Engineer: What surface does the binder cover on this target, the bacterial large ribosomal subunit protein bL21?

Analyst: A patch of strands and loops, with hydrophobic side chains beside an acidic stretch. All structures and outcomes here are computed predictions, not measurements.

Engineer: The target sequence is: MYAVINFKGHQYKVKEGDKFVVNRLETEEGKNLTVKEVLMTFDEAETDIKVGHPFVEGGKVELKVLSHRLGDKIRVFKMKAKKRYMRNKGHRQNETVVEVVKIG

The starting design, a 71-residue minibinder, is: GISLVDLIMKLLAARPNPDLYFRVESGKLVIGDLSTGSSLEIPISEIRKMTAEEVLDRFREFAEKAEEESQ

Computed backbone of the complex, before any changes:
Amino acid sequence: MYAVINFKGHQYKVKEGDKFVVNRLETEEGKNLTVKEVLMTFDEAETDIKVGHPFVEGGKVELKVLSHRLGDKIRVFKMKAKKRYMRNKGHRQNETVVEVVKIG
Amino acid sequence: GISLVDLIMKLLAARPNPDLYFRVESGKLVIGDLSTGSSLEIPISEIRKMTAEEVLDRFREFAEKAEEESQ
């Protein structure tokens, strides 16, 4: 079973066991959280699709926080007026890895 | 062909009002209007032969007719 959820301003298509990365959450590593903003649920064959108005009634997706981390570096290129220099000044976004524990 | 889920997401983005809803049941895409109780059913086998634009045209026709009935 799959779901499309609205979470922190983004939509995610997920199934049980999926792991995905979101912006840093306040929830502690190892703790669960519940998403009730479920836009849609469906089977892999897409033969039984429930669409919310705007959220599926009684729909929920349970996530487990696996870890918090800094993301991959995004290279920020800085130039001074008379010298160009490059330094390893990546901007890293604080991230949280979550696992989909249960849909429904 | 287009995923039904992706198609439904496009229809949701294009709907003119929140009283229009979608579901898949019994091999059909159901497009309905909560305010009028009217619905349009399109067999999934037919949808798979259609372009997204053709489905959008059918949806727009339904939405226009449903709006007229709600008056």

How does it sit?

Analyst: Its first helix lies across the target's Met40, Phe42, Ile49 and Val51, with its beginning at the target's Glu46. Two binder loops reach the target's His53.

Engineer: Each round makes substitutions in the running best binder. What does serine 3 to arginine do, in the first helix?

Analyst: The score is about level, so the starting design stays. Ser3 hydrogen-bonds to the target's Glu46. Arginine forms a salt bridge there and bonds to the target's Glu44 backbone, but also nears its positive Lys13, while the binder's Ile8 loses the target's Ile49. Gains and costs may cancel.

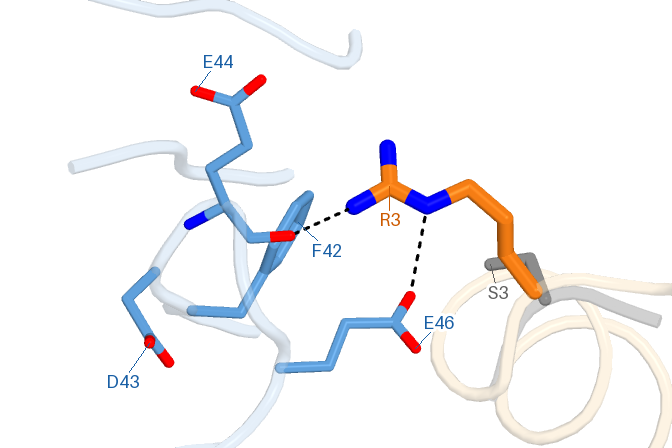
Serine 3 to arginine near the target's Phe42, Asp43, Glu44 and Glu46, with the old side chain gray, the new orange and target residues blue. Here and below, any dashes link polar atoms that lie close in one sampled model; the description keeps to bonds found in a majority of the models.

Engineer: What about leucine 4 to glutamate and methionine 9 to valine in that helix, with arginine 48 to asparagine in the second?

Analyst: That variant is inferior by the score, with no reliable placement on the target. Leu4 had rested against the target's Glu46 and Ile49, and Met9 against its Met40; Arg48 had no steady contact. A new acid beside Glu46 could be repelled, but the three effects cannot be separated.

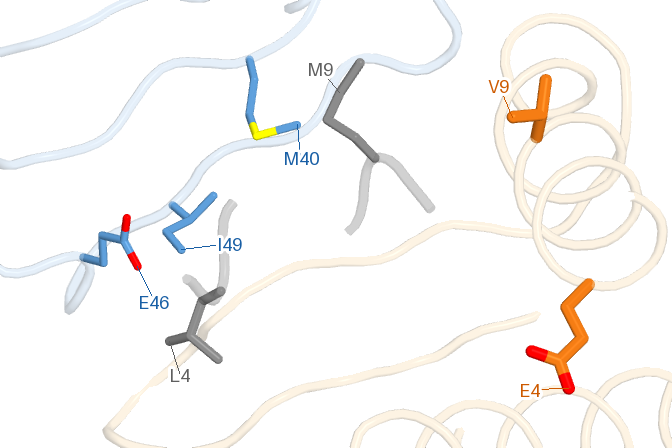
Leucine 4 to glutamate and methionine 9 to valine, laid onto the earlier pose by the target's Met40, Glu46 and Ile49.

Engineer: And methionine 9 to threonine, with arginine 15 to glutamine and proline 18 to arginine in the following loop?

Analyst: Inferior by the score, and the pose is uncertain. Arg15 only grazed the target's His53, while Pro18's backbone hydrogen-bonded to it. Threonine may be too short to replace methionine against the target's Met40, or the loop may suffer without its rigid proline.

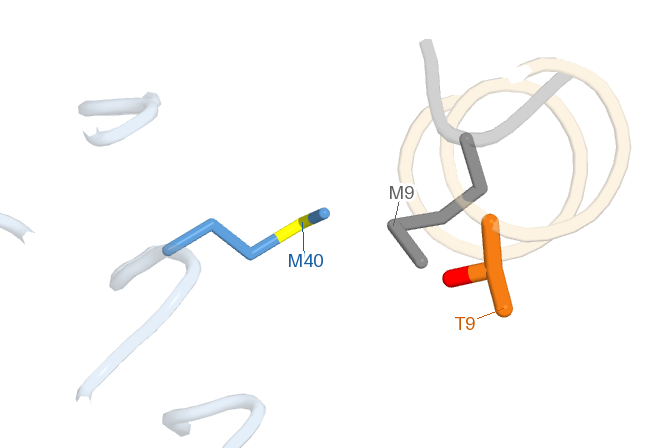
Methionine 9 to threonine beside the target's Met40.

Engineer: Suppose we combine serine 3 to threonine, proline 18 to glycine and, in the first strand, valine 24 to proline?

Analyst: The score rates this inferior, and no dependable pose emerges. All three original residues touched the target, at Glu46, His53 and Ile49 respectively. Glycine loosens loops and proline lacks the backbone hydrogen used in strand pairing, so either might contribute.

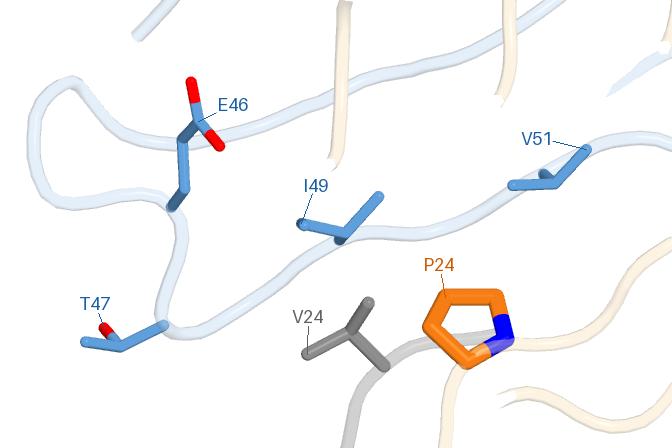
Valine 24 to proline near the target's Glu46, Thr47, Ile49 and Val51.

Engineer: How do leucine 4 to valine, isoleucine 8 to aspartate and the loop substitution aspartate 19 to threonine fare?

Analyst: They are jointly inferior by the score, leaving the placement unresolved. Ile8 had nestled among the target's Met40, Ile49 and Val51, where burying a charge should be costly. That is a plausible cause, though valine also shortens a contacting side chain. Asp19 had no steady partner.

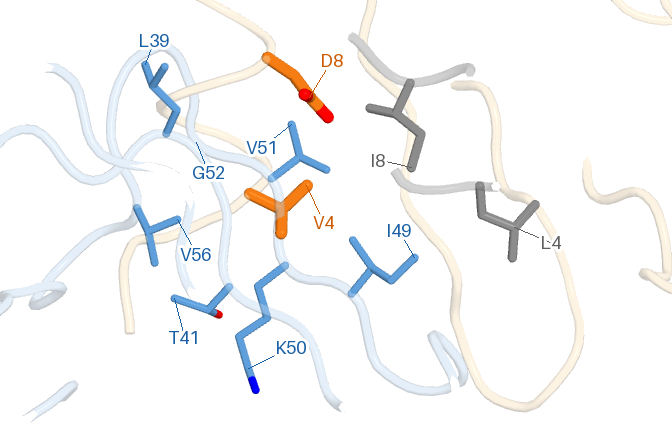
Isoleucine 8 to aspartate and leucine 4 to valine, laid onto the earlier pose near the target's Leu39, Ile49 and Val51.

Engineer: What follows from valine 5 to asparagine and methionine 9 to asparagine, plus leucine 34 to serine in a loop?

Analyst: A design inferior by the score, without a trustworthy pose. Val5 lay against the target's Met40, Phe42 and Glu46, Met9 against its Met40, and Leu34 against its His53. Making all three polar probably sacrifices hydrophobic packing, in unknown shares.

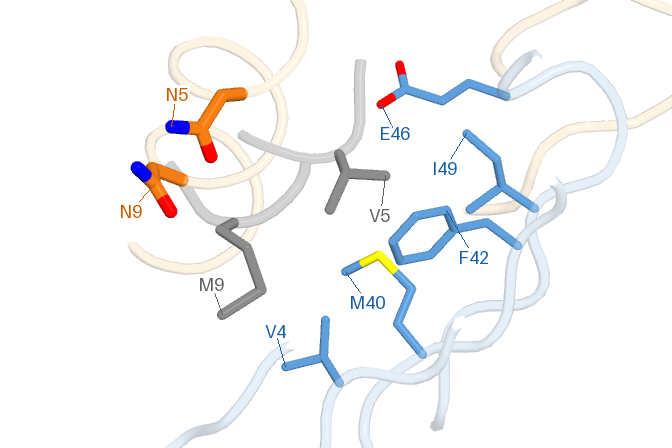
Valine 5 and methionine 9, each to asparagine, laid onto the earlier pose near the target's Met40, Phe42 and Glu46.

Engineer: And valine 5 to arginine alone?

Analyst: By the score it is inferior, so the starting design remains the running best. This single substitution is enough to make the pose uncertain. Although the target's Glu46 is near, the space against its Met40 and Phe42 seems to suit a compact, nonpolar side chain.

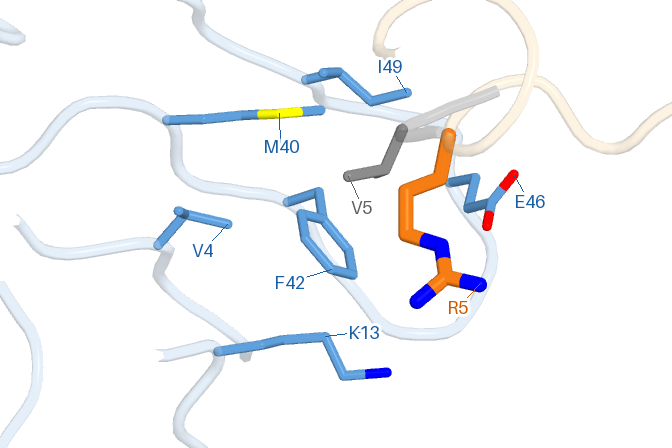
Valine 5 to arginine among the target's Val4, Lys13, Met40, Phe42, Glu46 and Ile49.

Engineer: What does tyrosine 21 to arginine do in the first strand?

Analyst: It is superior by the score and becomes the running best. Tyr21 had no steady contact, whereas arginine lies against the target's His53, and the backbone of the binder's Phe22 gains a hydrogen bond to that histidine. The long, flexible side chain may help the strand settle there.

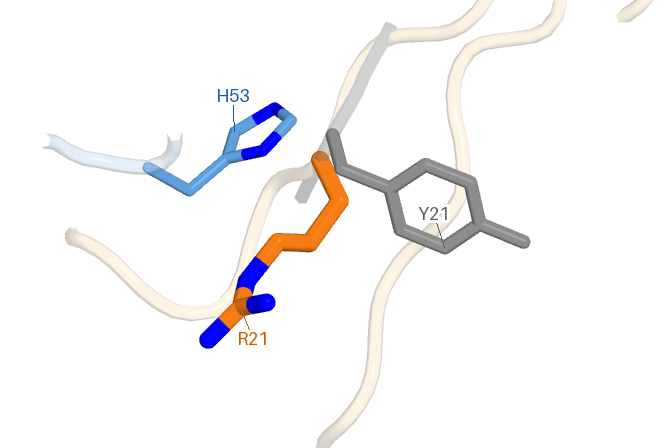
Tyrosine 21 to arginine beside the target's His53.

Engineer: How about leucine 56 to phenylalanine, in the third helix?

Analyst: The score is essentially unchanged, and the substitution is not kept. Neither side chain steadily touches the target, which probably explains the indifference.

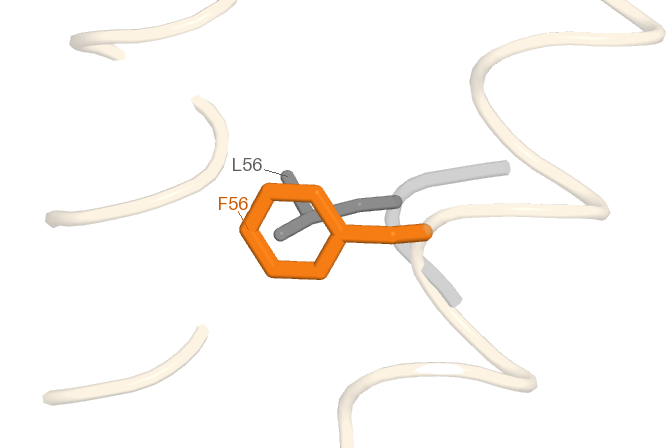
Leucine 56 to phenylalanine, with no target residue close enough to draw.

Engineer: What if serine 3 to arginine comes with leucine 4 to isoleucine and, in the first strand, glutamate 25 to lysine?

Analyst: That is far superior by the score, and all three carry forward. Ile4 keeps the backbone bond to the target's Glu46 and packs against both Glu46 and Ile49, where leucine in the running best packed only against Ile49. Arg3 just brushes Glu46, and Lys25, unlike the glutamate, grazes the target's Thr47 and Asp48. The binder's Val24 now meets those two and pairs backbone to backbone with Ile49.

Removing a negative charge near Asp48 may let the strands close up. Arg3 alone made little difference earlier, but no substitution here can be credited individually.

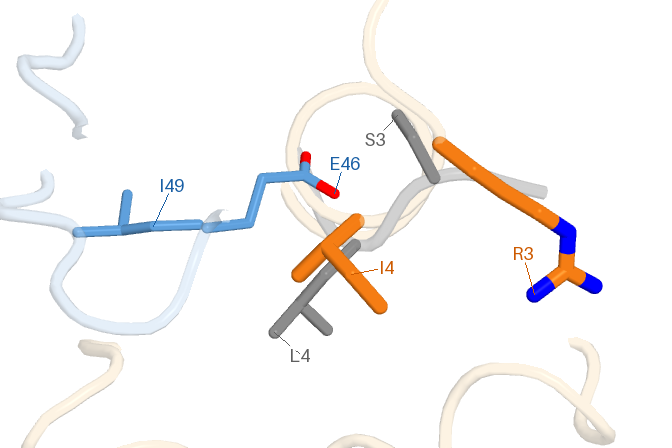
Leucine 4 to isoleucine and serine 3 to arginine by the target's Glu46 and Ile49.

Engineer: And leucine 12 to arginine, in the first helix?

Analyst: It comes out inferior by the score and is dropped. Arginine retains leucine's contact with the target's Val51 and adds a hydrogen bond to its Gly52 backbone. However, the binder loses backbone bonds from Phe22 to the target's His53 and from Ser26 to its Thr47. The new bond apparently comes at the expense of the strand's fit.

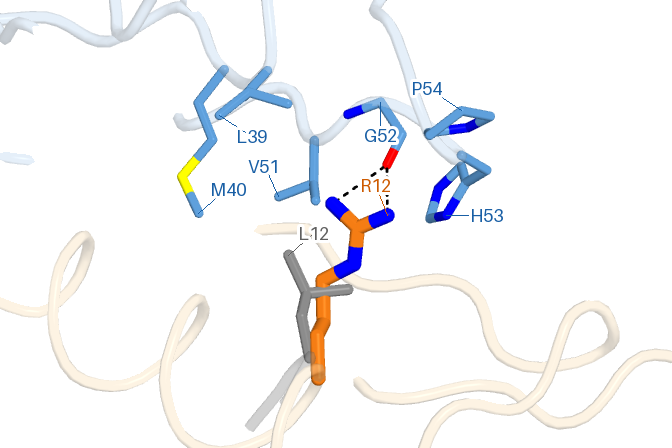
Leucine 12 to arginine near the target's Met40, Val51, Gly52 and His53.

Engineer: What happens with isoleucine 2 to phenylalanine, just before that helix?

Analyst: The score ranks it superior, making it the running best. Isoleucine hardly reached the target's Glu46, but the ring spreads across the target's Tyr2, Phe42, Glu44 and Glu46. The binder's Arg3 also gains a backbone bond to Glu46. A broad aromatic face seems well matched to this partly aromatic surface.

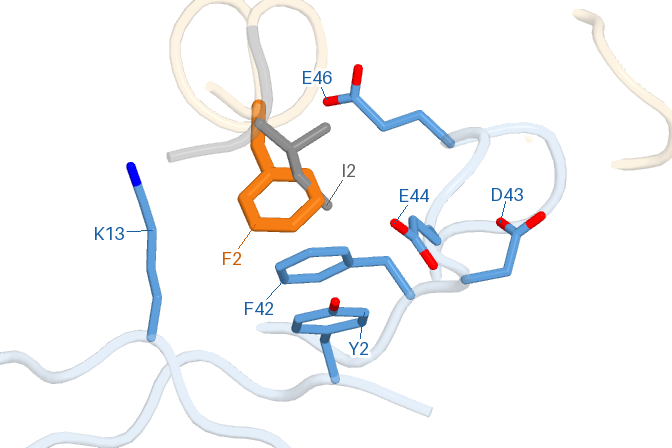
Isoleucine 2 to phenylalanine near the target's Tyr2, Phe42, Glu44 and Glu46.

Engineer: And methionine 9 to alanine, by itself?

Analyst: Far inferior by the score, so methionine stays. Alanine gives up the contact with the target's Met40, and the binder's Phe2 loses the target's Tyr2, Phe42 and Glu44. Arg3 gains a salt bridge to the target's Glu46, evidently without compensating. Met9 may help seat the whole helix.

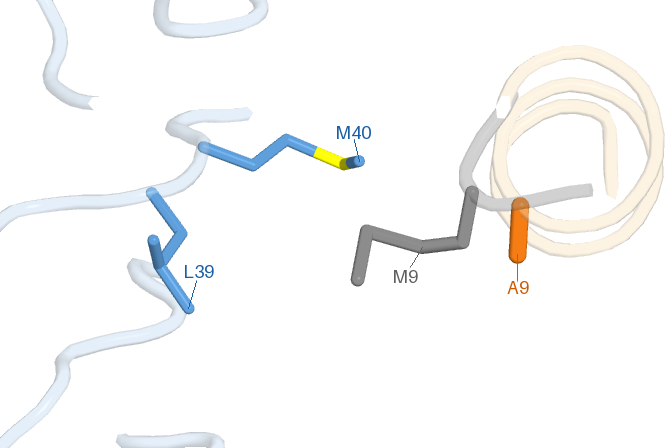
Methionine 9 to alanine beside the target's Leu39 and Met40.

Engineer: Back in the strand, what about arginine 21 to isoleucine?

Analyst: This is inferior by the score. Isoleucine still touches the target's His53, and the binder's Arg23 gains a salt bridge to the target's Asp48, though it nears the like-charged Lys50. The backbone bonds from the binder's Phe22 and Ser26 disappear, suggesting that the strand shifts.

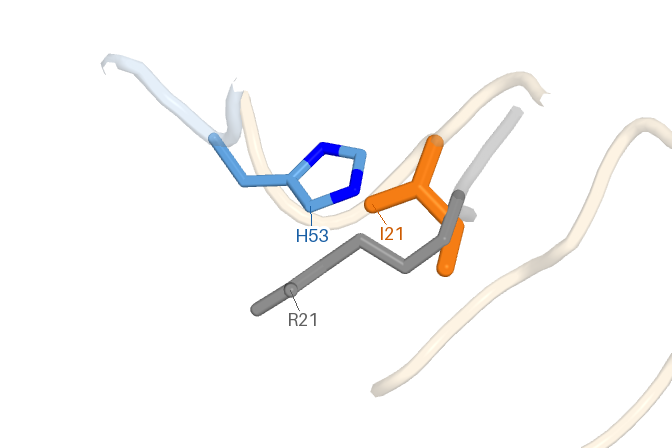
Arginine 21 to isoleucine beside the target's His53.

Engineer: And arginine 21 to tyrosine, the starting residue?

Analyst: The reversal is far inferior by the score, and Arg21 stays. Tyrosine now does touch the target's His53, yet the same two backbone bonds go, despite the Arg23 salt bridge. Touching the histidine thus seems insufficient: of the three residues tried, only arginine comes with the Phe22 bond. The contacts don't explain why tyrosine costs more than isoleucine.

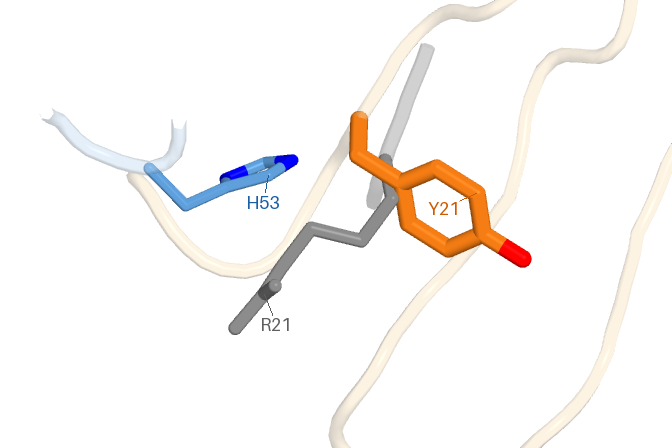
Arginine 21 to tyrosine beside the target's His53.

Engineer: What does phenylalanine 2 to leucine give?

Analyst: A variant inferior by the score, which is set aside. Of the ring's partners, leucine keeps only the target's Phe42, and the binder's Arg3 and Arg48 lose their bonds to the target's Glu46. With isoleucine also trailing phenylalanine, hydrophobicity alone appears not to be enough.

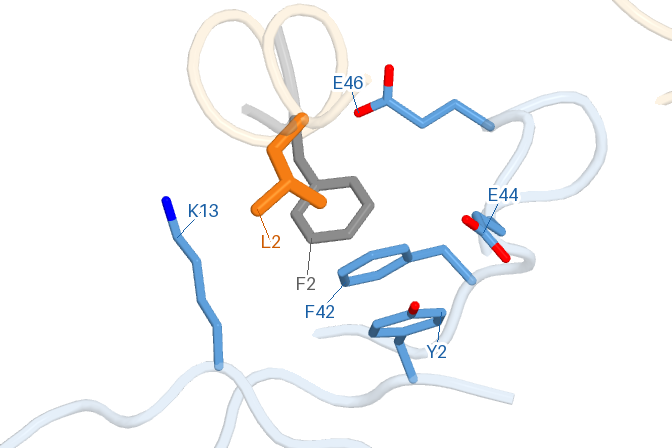
Phenylalanine 2 to leucine near the target's Tyr2, Phe42, Glu44 and Glu46.

Engineer: How about valine 5 to methionine, with arginine 23 to tyrosine and valine 24 to arginine in the strand?

Analyst: By the score the trio is far inferior, with no credible pose. Val5 had fitted against the target's Met40 and Phe42, and Val24 along its Thr47, Asp48 and Ile49, while Arg23 made only glancing contact. Longer side chains may crowd both valine sites, but no single cause is isolated.

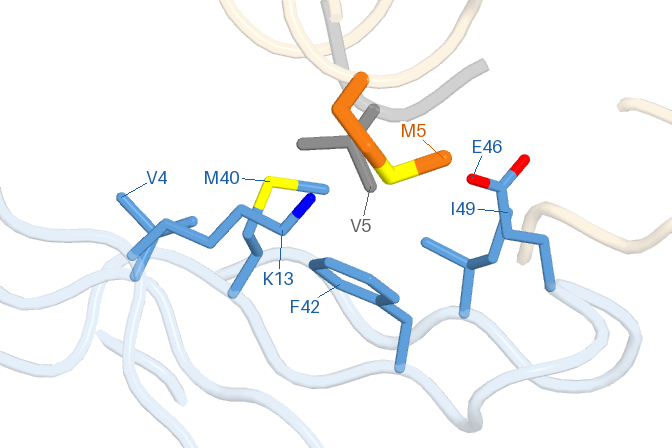
Valine 5 to methionine near the target's Val4, Met40, Phe42 and Ile49.

Engineer: Which design is best overall?

Analyst: The one carrying Phe2, Arg3, Ile4, Arg21 and Lys25. It is far superior to the start by the score, with a confidently predicted interface.

Its sequence is: GFRIVDLIMKLLAARPNPDLRFRVKSGKLVIGDLSTGSSLEIPISEIRKMTAEEVLDRFREFAEKAEEESQ

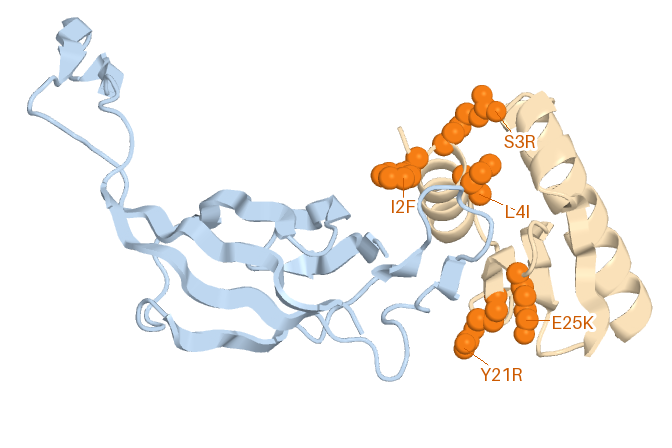
The whole final complex, with the target pale blue, the binder pale orange and side chains that differ from the start as orange spheres.

Engineer: So what does this target want from a binder?

Analyst: The predictions favor a nonpolar helix face over the target's Met40, Phe42, Ile49 and Val51. In the binder, that means compact Val5, long Met9, and hydrophobic Ile4, Ile8 and Leu12, with an aromatic ring at position 2 reaching the target's Tyr2 and Phe42. At the rim, the binder's Asp6 and Arg48 form salt bridges with the target's Lys13 and Glu46 respectively, though neither is tested alone.

They also favor backbone pairing from the binder's Val24, Ser26 and Gly27 to the target's Ile49 and Thr47, with Arg21 and the Phe22 backbone at the target's His53. They argue against charged or polar residues on the hydrophobic face, shortening Met9, and gaining a side-chain bond at the cost of those backbone bonds.